Shaping a nanobody against PQQ synthesis protein D

Our target is coenzyme PQQ synthesis protein D from Chloroflexota, possibly just one domain of it. The site lies where strands meet helices, with a short loop alongside.

Target sequence: MDENGDQRRPRHHPRTAARVFSGEAVVISPAENMVRMFNPVGSRIWELADGRRTVEEIARRLTEEYAVELAVARAEVKEFVDALAAKDLLTFDE

Our starting nanobody: DVQLQASGGGSVQAGGSLRLSCVASQNITRFRPLGWYRQVPGSQRERVALIEGDRTYYAGSVEGRFTISRDNAKNSIYLQMNNLKPEDSAVYYCRAEKFIIYWGQGTQVTVSS

Here is the predicted structure of the unmutated complex.
Amino acid sequence: MDENGDQRRPRHHPRTAARVFSGEAVVISPAENMVRMFNPVGSRIWELADGRRTVEEIARRLTEEYAVELAVARAEVKEFVDALAAKDLLTFDE
Amino acid sequence: DVQLQASGGGSVQAGGSLRLSCVASQNITRFRPLGWYRQVPGSQRERVALIEGDRTYYAGSVEGRFTISRDNAKNSIYLQMNNLKPEDSAVYYCRAEKFIIYWGQGTQVTVSS
Repeated sequence: MDENGDQRRPRHHPRTAARVFSGEAVVISPAENMVRMFNPVGSRIWELADGRRTVEEIARRLTEEYAVELAVARAEVKEFVDALAAKDLLTFDE
Repeated sequence: DVQLQASGGGSVQAGGSLRLSCVASQNITRFRPLGWYRQVPGSQRERVALIEGDRTYYAGSVEGRFTISRDNAKNSIYLQMNNLKPEDSAVYYCRAEKFIIYWGQGTQVTVSS
């Protein structure tokens, strides 16, 4: 495990399209012909995943914006990002 | 993916009671909030009750009559509906969130006067 946390830089998959309505995101993968809805915190993680931030930086940003402990934020952001990558909604810059 | 199965709807006379159940395919402690929504044809789904940690929230129209609860061991949430009124007639949906929003299929509640 990297001592500085998860250093992968997630970004939206190029084939996705997304729109945020009232703090909830609708994310479309045209290749999968699938629509997924995110709640406000999920939508915020999606917005922060712009290729400029590591997973660790996203987690730390959430502790500044929400009442969440860093250890919890790290685990939950990593799980969400991995789930979205498995669904081809996110990729990582290396 | 998460699957939610709602049940317990039916027909009842005004003043009666029903208990709705929703069973999740995964551990419900992974989700917050968990809740119940309802929809009358031609309208948007409206929030009825939410549970998040120790906190519960109710729509004003149902407060004092409906109670949301959960049983983590059974991966289930419940909606106890008392003193039902005809205006409570709707399809009731359970909803769970863990960044992604998941909906159950719904269960019909019909309250006759």

Residues are numbered sequentially along each chain, without an antibody scheme. Every structure here is predicted, and every outcome is computed from those structures rather than measured.

The target's strands supply E24 and R36 to F38, and its loop supplies N39. Its helices present V41, G42, I45 and F80, along with the charged E76, E79 and K87. The nanobody meets them mostly through CDR3, its third binding loop. Replacements are always in the nanobody, and each variant is built on, and compared with, the best design so far, the current lead.

We begin in CDR3 with I100→E. The isoleucine rests against the target's F38 and F80. The replacement is predicted to be helpful. Glutamate gives up F80, but lies along the target's R36 and F38 and forms salt bridges with R36 and K87. An acid probably suits this positively charged rim, and the variant becomes the current lead.

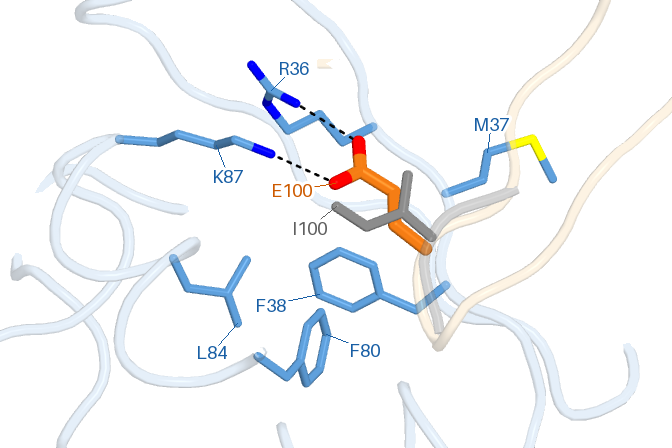
I100→E beside the target's R36, F38, F80 and K87, with the old side chain gray, the new one orange and target residues blue. Throughout, dashed lines are the polar contacts of just the one model drawn; only those that persist from model to model count as bonds in the text.

Next comes R30→F/F99→Y. R30, in CDR1, pairs with the target's E79. F99 nestles among the target's V41, G42, I45, E76 and F80, with a backbone hydrogen bond to N39. The result is a large predicted loss, and no reliable complex emerges. Tyrosine's hydroxyl may fit that mostly nonpolar pocket poorly, but the lost arginine could also matter.

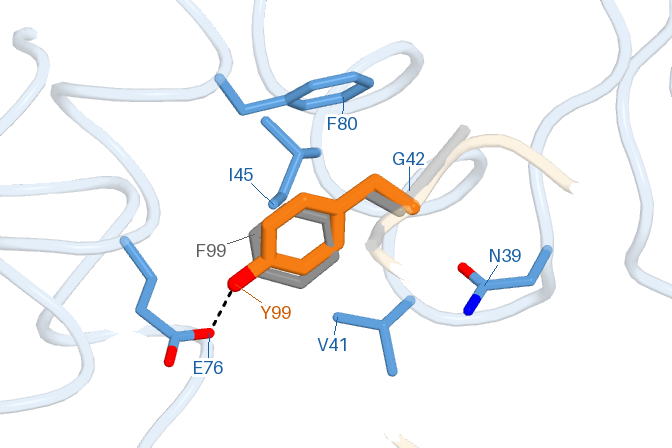
F99→Y with the target's N39, V41, G42, I45, E76 and F80.

F99→I/I101→M changes that pocket residue along with I101, which touches the target's E24, M37, F38 and N39 and bonds backbone to backbone with M37. Together they are predicted to be very harmful, leaving the binding position uncertain. Both new side chains are hydrophobic, so shape may matter as well as greasiness.

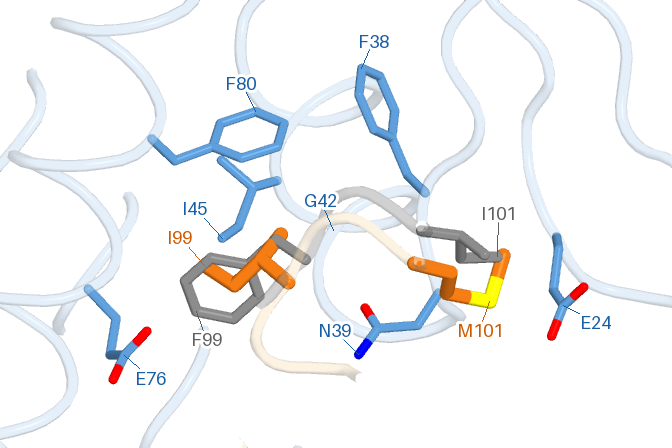
F99→I/I101→M near the target's E24, F38, N39, I45 and F80.

In R95→S/E100→D, we alter CDR3's R95, which pairs with the target's E24, and the glutamate that reaches the target's R36 and K87. A large predicted loss follows, with no dependable placement. Removing one charge and pulling another back could each contribute.

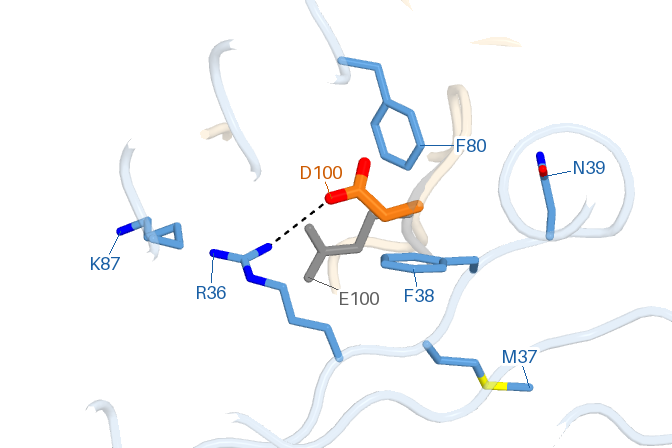
E100→D with the target's R36, F38, F80 and K87.

Now take E100→D alone, shortening that same link to the target's R36 and K87. This is predicted to be very harmful. Aspartate keeps the R36 salt bridge and touches F38 and F80, but misses K87. With the charge unchanged, the likely problem is reach.

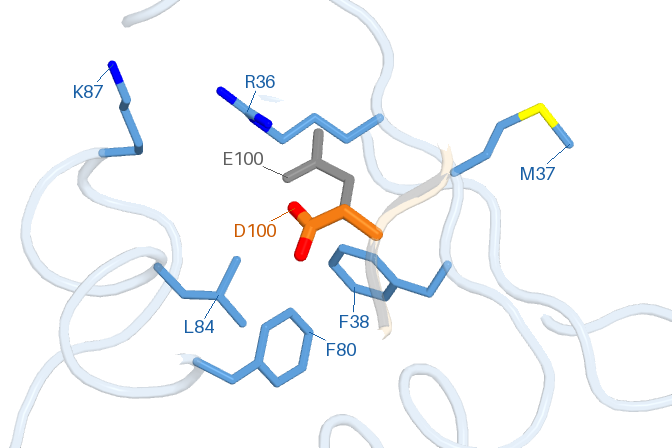
E100→D among the target's R36, F38, F80 and K87.

E97→N replaces a CDR3 glutamate that hydrogen-bonds to the target's N39. The predicted loss is large. Yet asparagine still bonds to N39 and lies against it, so the contacts offer no explanation.

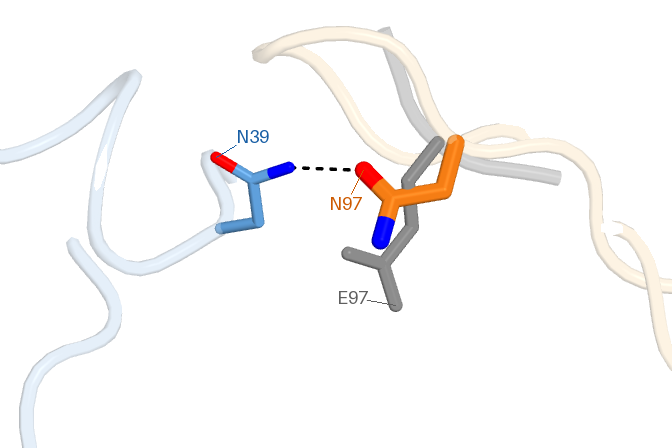
E97→N next to the target's N39.

With F99→S/E100→R, we change the ring in the target's pocket and the acid paired with its R36 and K87. The combination is predicted to be strongly harmful, and the model cannot settle on a complex. Serine would probably leave the pocket empty, while arginine would face like charges.

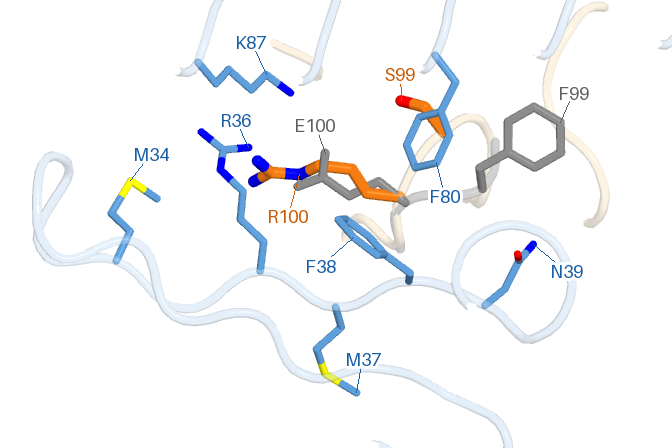
F99→S/E100→R laid onto the earlier design's pose, near the target's R36, F38, N39, F80 and K87.

I101→L moves a branch in the side chain lying across the target's E24, M37, F38 and N39. It is predicted to be harmless, with no clear gain, so we keep isoleucine. Leucine loses touch with E24 but retains the other packing and the M37 backbone bond, which seems enough here.

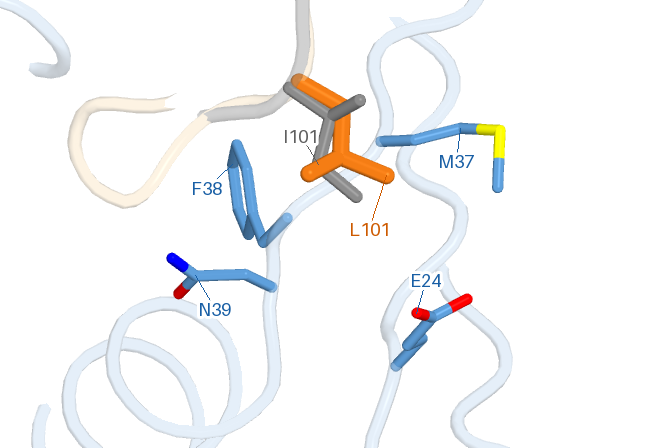
I101→L against the target's E24, M37, F38 and N39.

E97→H/I101→M changes the hydrogen-bond partner of the target's N39 and the isoleucine against its strand. We get a large predicted loss and no trustworthy arrangement. Either the missing acid or the longer, more flexible methionine could be responsible.

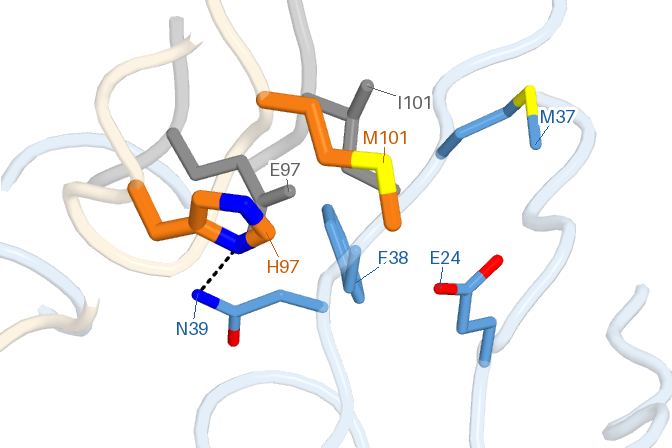
E97→H/I101→M with the target's E24, M37, F38 and N39.

F99→M/I101→T revisits the residues in the target's pocket and along its strand. This pairing is predicted to be very harmful. Methionine reaches the same neighbors as phenylalanine, and the backbone bonds survive. Threonine adds a hydrogen bond to the target's M37 backbone but stops packing against E24 and M37. Poorer nonpolar packing at either position may outweigh that new bond.

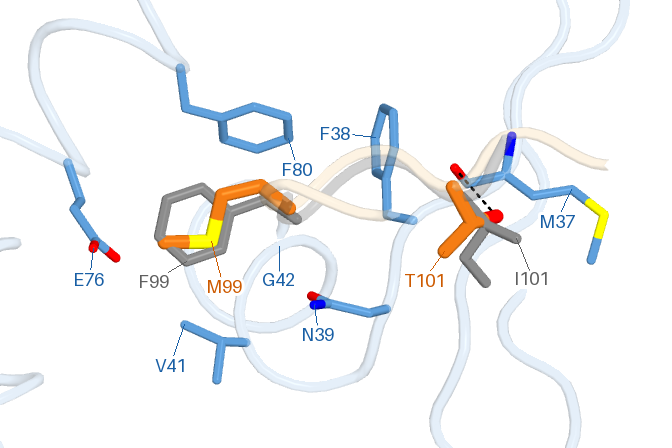
F99→M/I101→T near the target's M37, F38, N39, V41, G42 and F80.

Consider R95→G/E97→R, at the residues that engage the target's E24 and N39, respectively. The predicted loss is severe, with no credible docking. Glycine may loosen the loop, and reversing the charge at 97 may disturb it too.

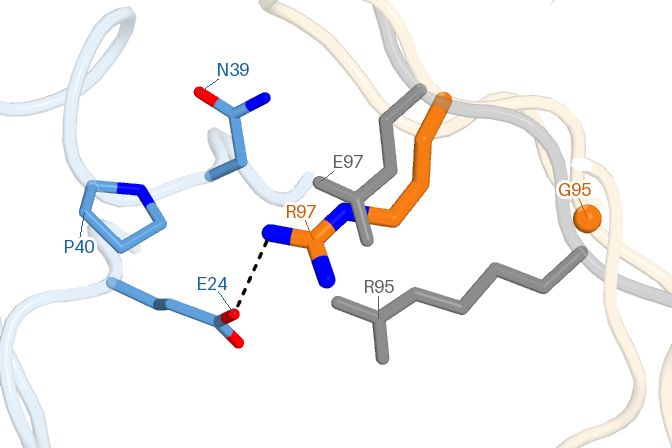
R95→G/E97→R beside the target's E24, N39 and P40.

R95→Q/E97→D treats those same partners of the target's E24 and N39 more conservatively. It is predicted to be harmful. Aspartate still bonds to N39, while glutamine makes no lasting target contact. The missing salt bridge is a plausible cause, although the shorter acid may share the blame.

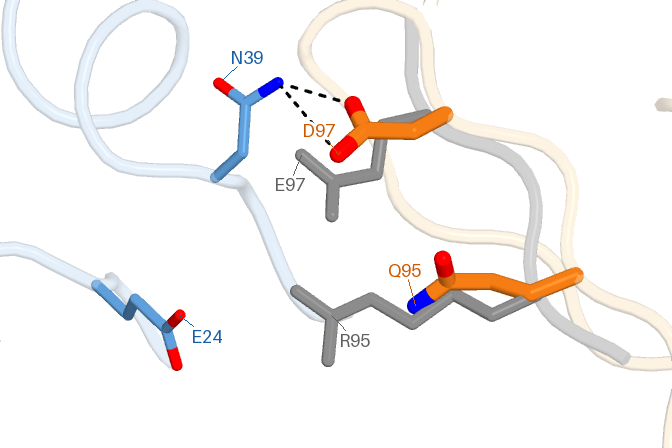
R95→Q/E97→D with the target's E24 and N39.

E97→H/K98→L takes the acid bonded to the target's N39 together with the neighboring lysine, which pairs with the target's E79. Here we see a large predicted loss, and the nanobody's placement is unresolved. Leucine cannot form that salt bridge, but its effect is inseparable from the histidine's.

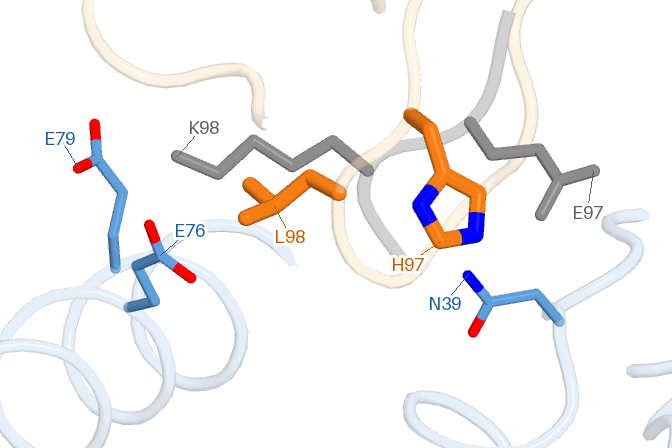
E97→H/K98→L near the target's N39, E76 and E79.

F99→K changes only the ring seated among the target's V41, G42, I45, E76 and F80. The replacement is predicted to be very harmful. Lysine keeps the backbone bond and gains a salt bridge to E76, but loses I45, and the nanobody's D1 now sits near the target's like-charged E32. A charge pair at the rim apparently cannot make up for a ring filling the pocket.

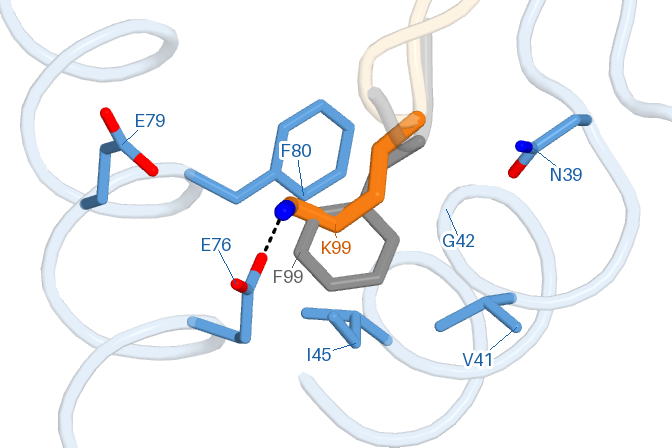
F99→K among the target's V41, G42, I45, E76 and F80.

R30→V/K98→R alters the basic residues paired with the target's E79. This brings a predicted loss. Arginine at 98 maintains its salt bridge, whereas valine has no persistent target contact. Less positive charge near the acidic helix may be the reason, though neither replacement is tested alone.

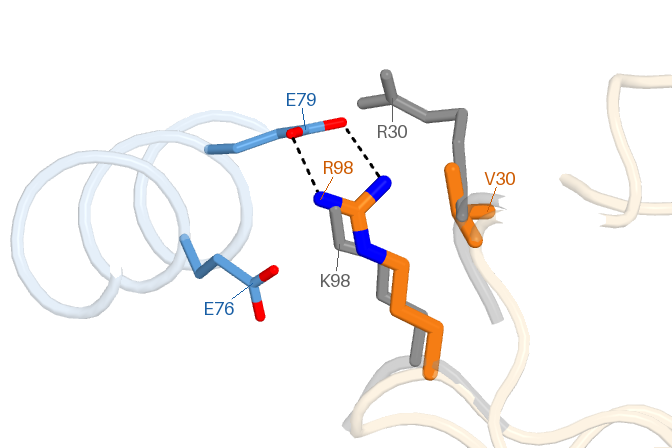
R30→V/K98→R facing the target's E76 and E79.

P33→Y/E52→Y changes residues in CDR1 and CDR2, neither in steady contact with the target. The pair is predicted to be helpful, and both replacements pass into the current lead. The tyrosines make no steady contact either. Elsewhere, the nanobody's K98 gains a backbone hydrogen bond to the target's N39, and its R30 lets go of the target's E79. The effect is probably indirect, perhaps through loop positioning, and we cannot credit either tyrosine alone.

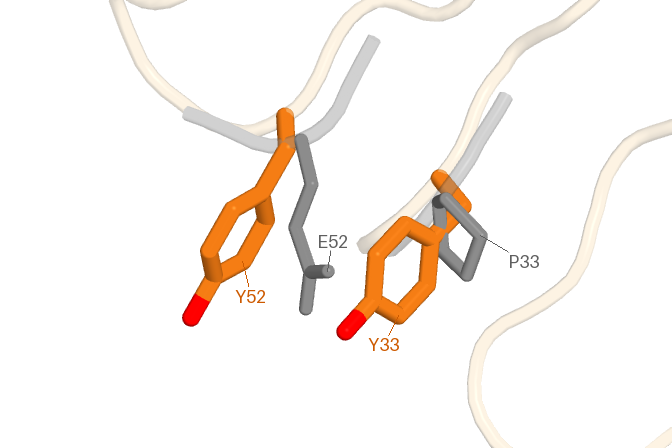
P33→Y/E52→Y, with no target residue close enough to be drawn.

On this background, I101→N replaces the isoleucine covering the target's E24, M37, F38 and N39. The outcome is a large predicted loss, without a convincing complex. A polar amide probably sits badly against the nonpolar parts of this strand.

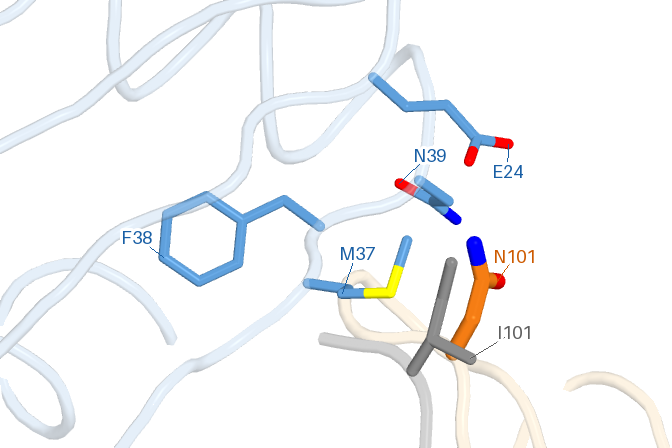
I101→N with the target's E24, M37, F38 and N39.

We also return to I101→L at that same patch, now with the tyrosines present. This time it is predicted to be very harmful. As before, leucine keeps the backbone bond and its packing on the target's M37, F38 and N39, while losing E24. The contacts do not explain the difference, which cautions us against assuming that tolerance carries over between backgrounds.

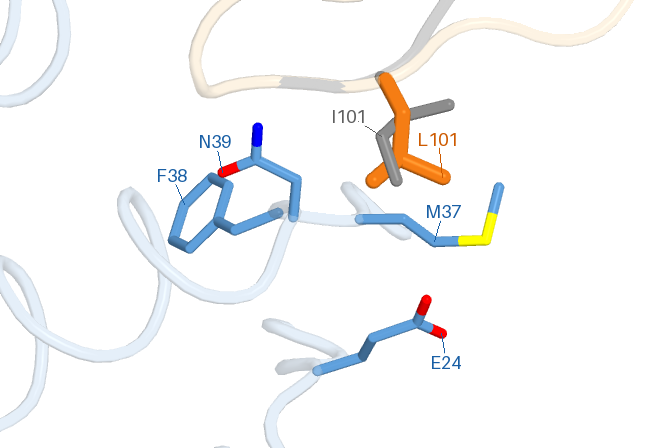
I101→L in the tyrosine-bearing design, beside the target's E24, M37, F38 and N39.

The best design overall carries P33→Y/E52→Y/I100→E, a large predicted gain over the start, with a confidently modelled interface.

Its sequence: DVQLQASGGGSVQAGGSLRLSCVASQNITRFRYLGWYRQVPGSQRERVALIYGDRTYYAGSVEGRFTISRDNAKNSIYLQMNNLKPEDSAVYYCRAEKFEIYWGQGTQVTVSS

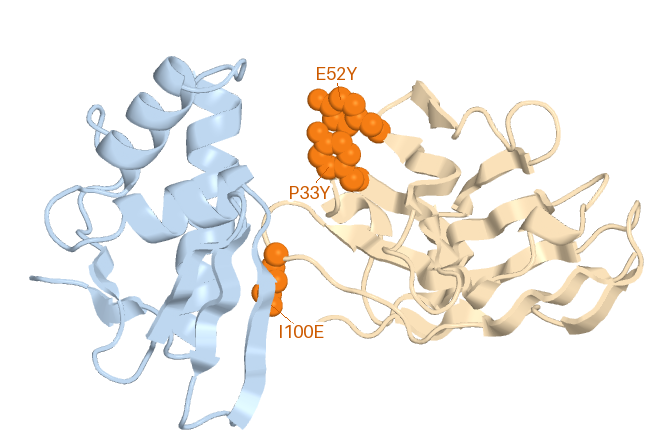
The whole final complex, with the target pale blue, the nanobody pale orange and side chains that differ from the start as orange spheres.

So what does this target want? The predictions favor a CDR3 that lays its backbone against the target's M37 and N39, with phenylalanine at 99 filling the pocket by V41, G42, I45 and F80. They favor glutamate at 100, long enough to reach the target's R36 and K87, isoleucine at 101 against the strand, and glutamate at 97 beside N39.

Around that core, they favor complementary charges. In the best model, the nanobody's K98 pairs with the target's E76 and E79, its R32 with E76, and its D1 with R36 and K87. The tyrosines at 33 and 52 are worth keeping together. So, tentatively, is R95, although it was only replaced alongside other residues and its salt bridge is not evident in that model.

The predictions argue against putting a charge in the pocket, shortening the acid at 100, making 101 polar, or trusting a replacement simply because it preserves the old contacts.